# Editing an antibody Fv against a NUDIX hydrolase

The target is a NUDIX family hydrolase from the Microgenomates group.

Target sequence: MSRYHQDEETRVSGERHAGIVIKDKKILLIHRIKEGYEYYVFPGGHRRIDETGSQTVIREAAEETGIKVNDPELAFEFKDYRTRNTDYYYFCEGNQGDQPHLNGEEAGADPEVDYYDPLWINLEKIEELNILPKYAKWWLIEFLKNK

Starting Fv: VH: EVQLVQSGAEVKKPGASVKVSCKASGYTFTLYDMYWVRQAPGQGLEWIGEIEPLLRETNFNEKFKSRATLTVDTSTSTAYLELSSLRSEDTAVYYCARFGLETYWGQGTLVTVSS VL: DIQMTQSPSSLSASVGDRVTITCKASQNVGKFLAWFQQKPGKAPKGLIYSASSLESGVPSRFSGSGSGTDFTLTISSLQPEDFATYYCQQVYQLPITFGQGTKVEIK

Predicted complex (target, then binder):
Amino acid sequence: MSRYHQDEETRVSGERHAGIVIKDKKILLIHRIKEGYEYYVFPGGHRRIDETGSQTVIREAAEETGIKVNDPELAFEFKDYRTRNTDYYYFCEGNQGDQPHLNGEEAGADPEVDYYDPLWINLEKIEELNILPKYAKWWLIEFLKNK
Amino acid sequence: EVQLVQSGAEVKKPGASVKVSCKASGYTFTLYDMYWVRQAPGQGLEWIGEIEPLLRETNFNEKFKSRATLTVDTSTSTAYLELSSLRSEDTAVYYCARFGLETYWGQGTLVTVSS
Amino acid sequence: DIQMTQSPSSLSASVGDRVTITCKASQNVGKFLAWFQQKPGKAPKGLIYSASSLESGVPSRFSGSGSGTDFTLTISSLQPEDFATYYCQQVYQLPITFGQGTKVEIK
Repeated sequence: MSRYHQDEETRVSGERHAGIVIKDKKILLIHRIKEGYEYYVFPGGHRRIDETGSQTVIREAAEETGIKVNDPELAFEFKDYRTRNTDYYYFCEGNQGDQPHLNGEEAGADPEVDYYDPLWINLEKIEELNILPKYAKWWLIEFLKNK
Repeated sequence: EVQLVQSGAEVKKPGASVKVSCKASGYTFTLYDMYWVRQAPGQGLEWIGEIEPLLRETNFNEKFKSRATLTVDTSTSTAYLELSSLRSEDTAVYYCARFGLETYWGQGTLVTVSS
Repeated sequence: DIQMTQSPSSLSASVGDRVTITCKASQNVGKFLAWFQQKPGKAPKGLIYSASSLESGVPSRFSGSGSGTDFTLTISSLQPEDFATYYCQQVYQLPITFGQGTKVEIK
């Protein structure tokens, strides 16, 4: 996951910036099915060299989900000692009325290809889902309790 | 009623390996990481590492990274710690723990390393 | 690594006393701090998560407070079953680290 090949002139390796995008008691997640495993991830990606982390979250949310987010605020960060990546998580509010989509991509294009579907999920359901990484799921639960 | 039931005590010689099992029940195994912690006699708690049971991603305390292996068997809801190249200072009670906001602990497994 | 330092390392108290144990993190851990109780020969038992939230079944005489680097566990009226060793633990950043423990003994 964290070993993406990237263009050295445009992306910063070792950092991932992700959005905790909430609207009307729902969180924006990306539903994945890969190699028979079903899980959910936060929208996000690697920072470009000319971006801030907040700008990265805004761009990645738009690209991956079509959702416009405003004013990302760093909520927590985590260092993965196995990969040496630092993952940054930003609280964001999504625009009212927006519906996520990924430009017509389908889950069943190839059974061995990644299924990828952005959607709003009720916050009350997050404990029942395989949201990865697990540390981000738990920090999300704690962050929301303090909001 | 979350339960973590660990394998029994072990006595090992220096240089050997030990494999401790931790069978989970009372919750969906893939929803929580499994942590391993040890406690030498009369000492405090020391985190060894963790495994995420769906994708089997692991993180280790650097102290143990070269000698510890964490695995899971999701069909039996069982986690395993294997520690190799044992030394006398590895004598400790080894615990599995299901970590989340609330943490549940196994009963512990005494591993004694003596020549 | 984030170092967790507890004070005191031990204390003597009587039933009914108010007991306060502190835990200091070497870096800001927000509210990602837990407290555990351990009696001799037993596994640790969770008391407090997220600095101040009681785990299910934990008596209300236990309370936790603090955020950032300075945290406190308080037992408002010590009971006979509370004589134990107490540990704080940060879960903000890997590796997970524990305080060295505070032993609460009978005076």

Binder residues are marked HC (heavy chain) or LC (light chain), and unmarked residues belong to the target. Numbering is sequential along each chain.

The site includes a helical stretch bearing K134, W138, W139 and E142, a patch formed by Y37, Y39 and L132, and a strand and loop carrying F78, Y81 and R82.

All structures and outcomes are computed rather than measured, with each change judged from a predicted interface. Every mutant is built on the incumbent, the best design so far.

## 1. HC L31M + HC Y32V + LC P95V

This mutant ranks far lower than the starting design, which remains the incumbent. In CDR-H1, HC L31 originally rests against E128, L129 and N130, and HC Y32 against W138, while LC P95 meets Y81. The mutant cannot be placed reliably on the target, so its contacts are unknown.

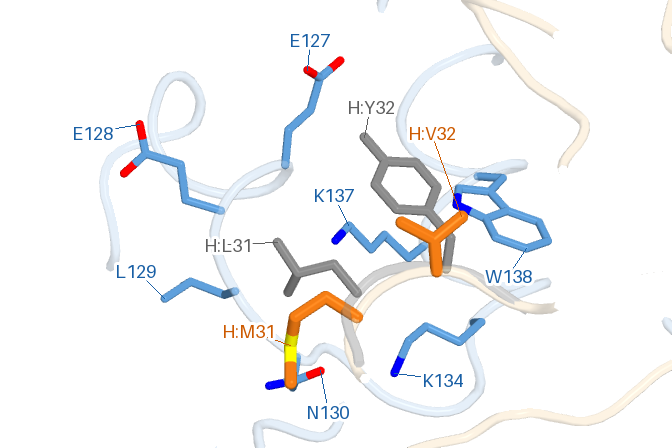
HC L31M + HC Y32V overlaid on the earlier pose, with old side chains gray, new ones orange and target residues, including E128, N130 and W138, blue. Dashes in these pictures mark polar contacts in a single prediction; the description keeps to bonds found in a majority of the models.

## 2. HC F99H + LC F32M + LC L94H

These edits are predicted to improve binding and are carried forward. HC H99 grazes W138, as the phenylalanine did. LC M32 only brushes W139, where LC F32 packed against W139 and E142. LC H94 stays against Y81 but gives up the F78 contact and the backbone hydrogen bond to Y81. Elsewhere, LC Y49 gains a hydrogen bond to K145, and LC S50 loses its bond to E142. These changes, mostly losses, do not explain the improvement.

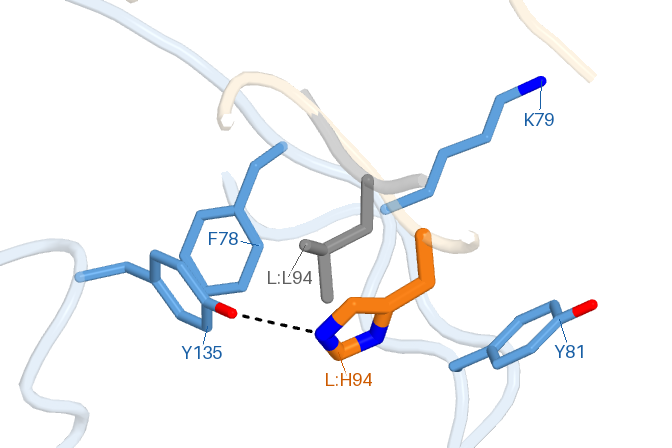
LC L94H beside target F78, Y81 and Y135.

## 3. HC L55I + LC S50K

The calculation disfavors this pair, and it is dropped. HC I55 covers Y37, Y39 and L132 as leucine did, and LC K50 still touches E142, without a salt bridge. HC L101 even gains contact with E142, and LC Y92 with E77. The contacts leave the decline unexplained, but show that neighboring opposite charges need not pair.

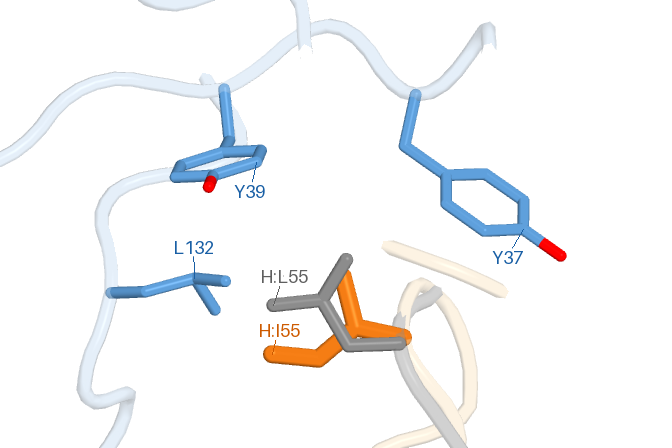
HC L55I with target Y37, Y39 and L132.

## 4. HC Y32F + HC H99F

The modelled interface deteriorates sharply, so the incumbent stays. HC F32, lacking the tyrosine hydroxyl, leaves W138 and only skims K134, while HC F99 makes no persistent contact. HC N59 loses its hydrogen bond to the R82 backbone, and new light-chain contacts with K79, W138 and W139 do not compensate. Both edits remove polar groups, which may help position these loops.

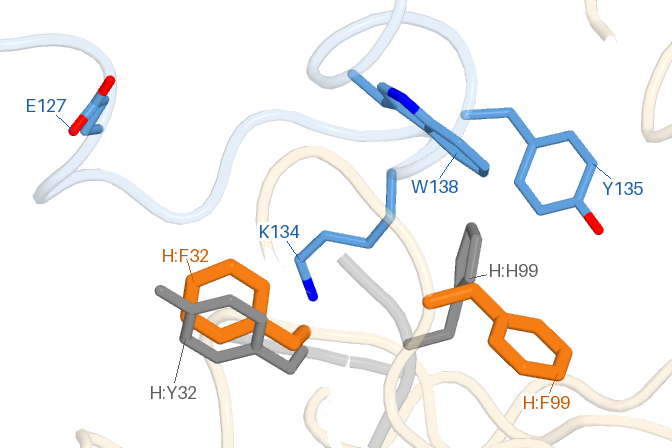
HC Y32F + HC H99F near target K134, Y135 and W138.

## 5. HC D33N + LC E55Q

The ranking is essentially unchanged, and neither edit is kept. Each turns an acid into an amide. HC N33 lies against K134 as the aspartate did, and LC position 55 has no lasting target contact in either form. The negative charge at HC position 33 therefore appears dispensable.

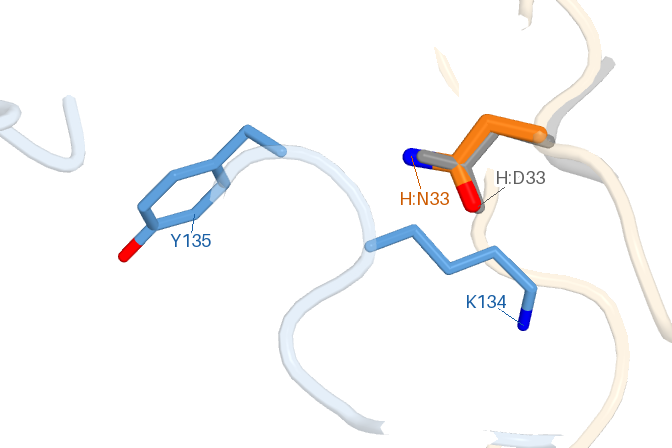
HC D33N beside target K134 and Y135.

## 6. HC L55H + LC H94G + LC I96D

This mutant ranks far worse and is discarded. In the incumbent, HC L55 sits against Y37, Y39 and L132, LC H94 meets Y81, and LC I96 has no regular target partner. No dependable pose emerges for the mutant. Added polarity at a hydrophobic patch, the missing ring beside Y81 or the new charge in CDR-L3 could each contribute.

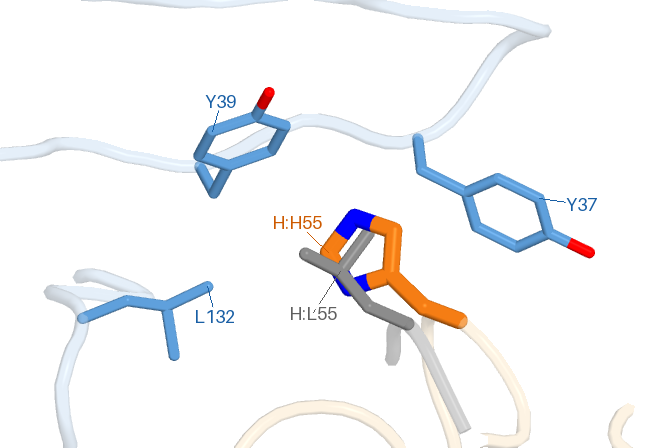
HC L55H with target Y37, Y39 and L132.

## 7. HC Y32F + HC D33R + HC H99N

The combination is predicted to impair binding greatly and is rejected. It alters HC Y32 and HC H99, both near W138, and puts a long, positive side chain where HC D33 touched K134. Crowding or charge repulsion is plausible, but the mutant's placement is too uncertain to confirm either.

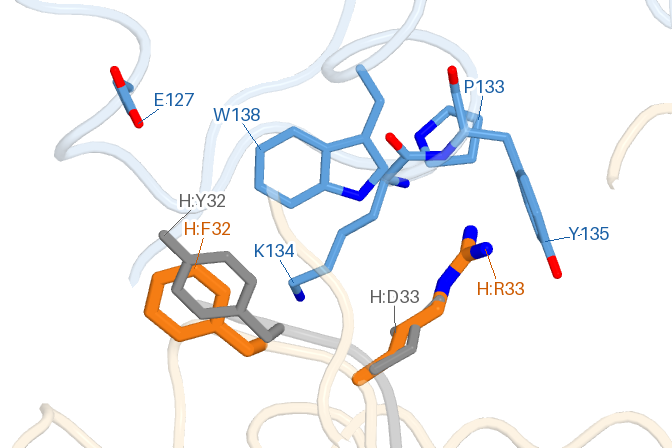
HC D33R + HC Y32F overlaid on the earlier pose, near target K134, Y135 and W138.

## 8. HC L31N + HC H99F + LC K31N

The calculation strongly disfavors these edits, leaving the incumbent in place. Polar asparagine replaces the HC leucine lying along E128, L129 and N130, whereas LC K31 had no stable contact to lose. There is no trustworthy pose to inspect. HC H99F, at the edge of W138, also occurs in mutant 4, so HC L31N cannot be singled out.

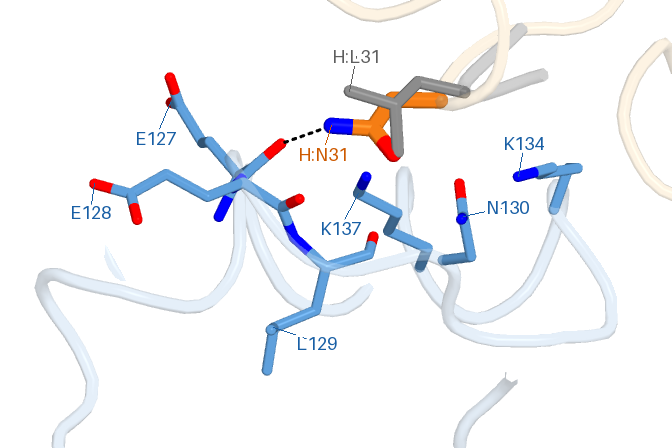
HC L31N beside target E128, L129 and N130.

## 9. HC T30R + HC E50F + LC Y92W

This mutant ranks lower and is set aside. HC R30 keeps the hydrogen bond to N130 and bonds to the E128 backbone, but loses the backbone bond to K134. HC F50 newly reaches Y81, and LC W92 packs against F78, K79 and T86, where tyrosine only brushed E77 and F78.

The pose shifts, however. Despite some new contacts, HC L31 parts from L129, HC D33 from K134 and HC E52 from L132. The larger side chains may gain their contacts at the expense of the overall fit.

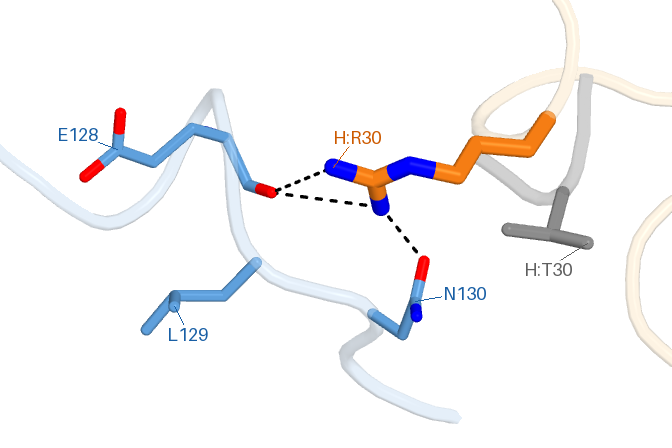
HC T30R with target E128, L129 and N130.

## 10. HC D33N + HC P53T

The modelled interface improves, and this mutant becomes the incumbent. HC position 33 exchanges K134 for W138, while HC T53 grazes K134 as proline did. HC H99 now packs against Y135 and hydrogen-bonds to it. HC N59 trades its bond to the R82 backbone for contact with Y81, and HC E52 leaves L132.

HC D33N brought no gain in mutant 5, which points to HC P53T, alone or in combination with it. Removing proline's backbone constraint may let CDR-H2 and its neighbors settle differently.

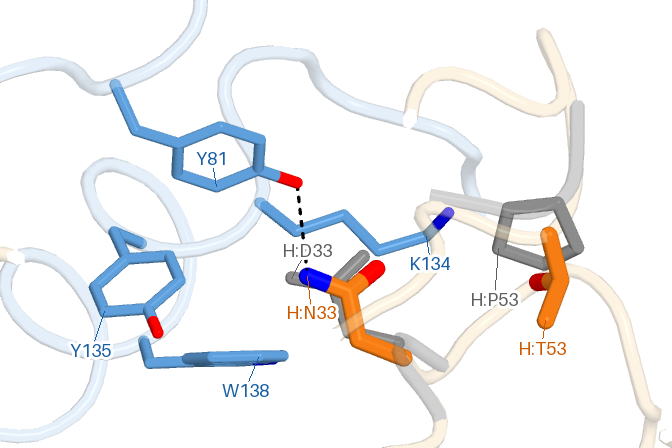
HC D33N + HC P53T near target Y81, K134, Y135 and W138.

## 11. HC L31Y + LC Y49V + LC Y92H

The mutant ranks far below the new incumbent and is dropped. HC Y31 gains hydrogen bonds with E128 and W138 but loses L129. LC V49 cannot keep tyrosine's bond to K145. LC H92 retains the backbone pairing with K79 but loses the hydrogen bond to E77 and the packing against F78 and K79. HC E50 also separates from Y135. These losses probably outweigh the contacts regained with R82, L132 and K134.

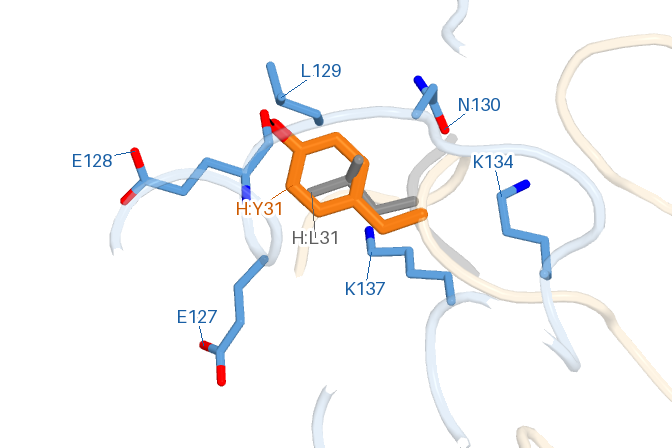
HC L31Y beside target E128, L129 and N130.

## 12. HC L31N + HC L55P + LC Y92M

These edits are predicted to impair binding severely, and none is kept. All replace well-engaged residues: HC L31 along E128 to N130, HC L55 at the Y37 patch, and LC Y92 along E77 to K79. The new pose is unresolved, but proline may distort CDR-H2, and methionine lacks a hydroxyl to offer E77.

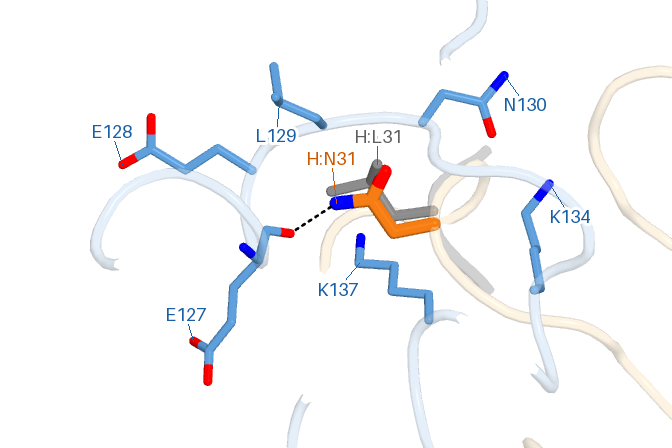
HC L31N with target E128, L129, N130 and K134.

## 13. HC T30H + HC Y32F + HC H99N

The calculation heavily disfavors this mutant, and the incumbent stands. Before the edits, HC T30 hydrogen-bonds to N130 and K134, HC Y32 lightly touches K134 and W138, and HC H99 lies against Y135 and W138, bonding to the former. Asparagine can hydrogen-bond but may not replace the ring's packing. Without a reliable pose, this remains conjecture.

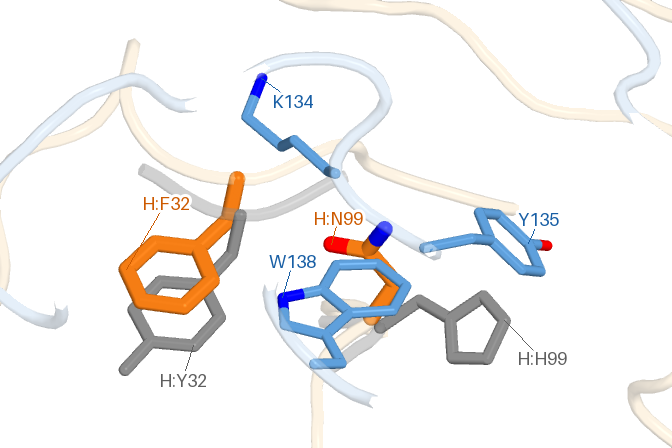
HC H99N + HC Y32F overlaid on the earlier pose, near target K134, Y135 and W138.

## 14. HC E50Y + HC L55K + LC S53G

The ranking falls steeply, so these edits are discarded. In the incumbent, HC E50 hydrogen-bonds to Y135 and LC S53 to E142, while HC L55 covers Y37, Y39 and L132. The mutant has no well-defined placement. Disrupting those bonds or bringing a charge to the hydrophobic patch could account for the fall.

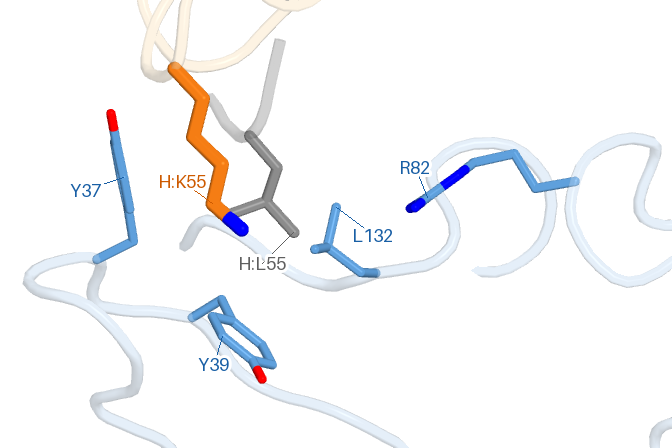
HC L55K among target Y37, Y39, R82 and L132.

## 15. HC T53A + HC G100Y

The modelled interface deteriorates greatly, and the incumbent is retained. HC A53 loses the faint contact with K134, while HC Y100 packs against W138, which glycine only skimmed. The pose shifts, taking HC L101 and LC V91 off W139 and LC M32 off F78. The added ring may wedge the partners apart, although its effect is not separated from that of HC T53A.

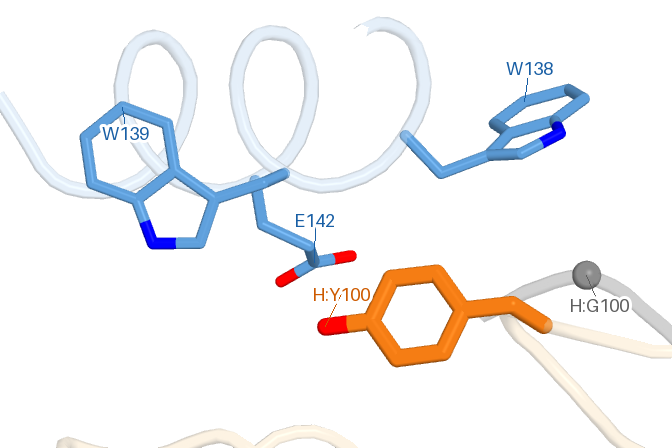
HC G100Y beside target W138, W139 and E142.

## The final design

Mutant 10 is the best overall, ranking far above the start with a confidently predicted interface. It carries HC D33N + HC P53T + HC F99H + LC F32M + LC L94H.

Final Fv: VH: EVQLVQSGAEVKKPGASVKVSCKASGYTFTLYNMYWVRQAPGQGLEWIGEIETLLRETNFNEKFKSRATLTVDTSTSTAYLELSSLRSEDTAVYYCARHGLETYWGQGTLVTVSS VL: DIQMTQSPSSLSASVGDRVTITCKASQNVGKMLAWFQQKPGKAPKGLIYSASSLESGVPSRFSGSGSGTDFTLTISSLQPEDFATYYCQQVYQHPITFGQGTKVEIK

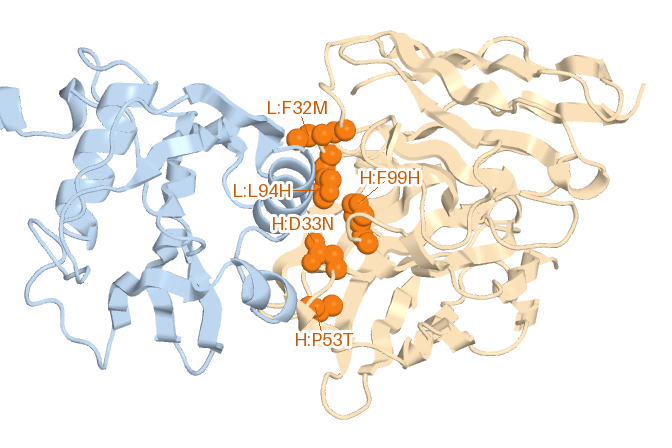
The final complex, with the target pale blue, the binder pale orange and side chains that differ from the start as orange spheres.

## What this target wants from a binder

The predictions favor moderately sized hydrophobic side chains at several patches: HC L31 along E128 to N130, HC L54 and HC L55 against Y37 and Y39, and HC L101, LC M32 and LC V91 around W139. A neutral amide, HC N33, fits beside W138.

They also favor polar partners in specific places. HC E50, HC H99 and LC H94 hydrogen-bond to Y135, and HC T30 to N130. The acids HC E52 and HC E57 pair with K134 and R82, respectively. Tyrosine suits LC position 49, bonding to K145, and LC position 92, lying along E77 to K79.

The calculation disfavors mutants that replace HC L31, HC Y32, HC L55, HC H99 or LC Y92, or that put aromatic bulk at HC positions 50 or 100. Because edits always come in groups, these preferences are inferences about individual positions. Extra local contact is a poor guide when it shifts the rest of the modelled interface.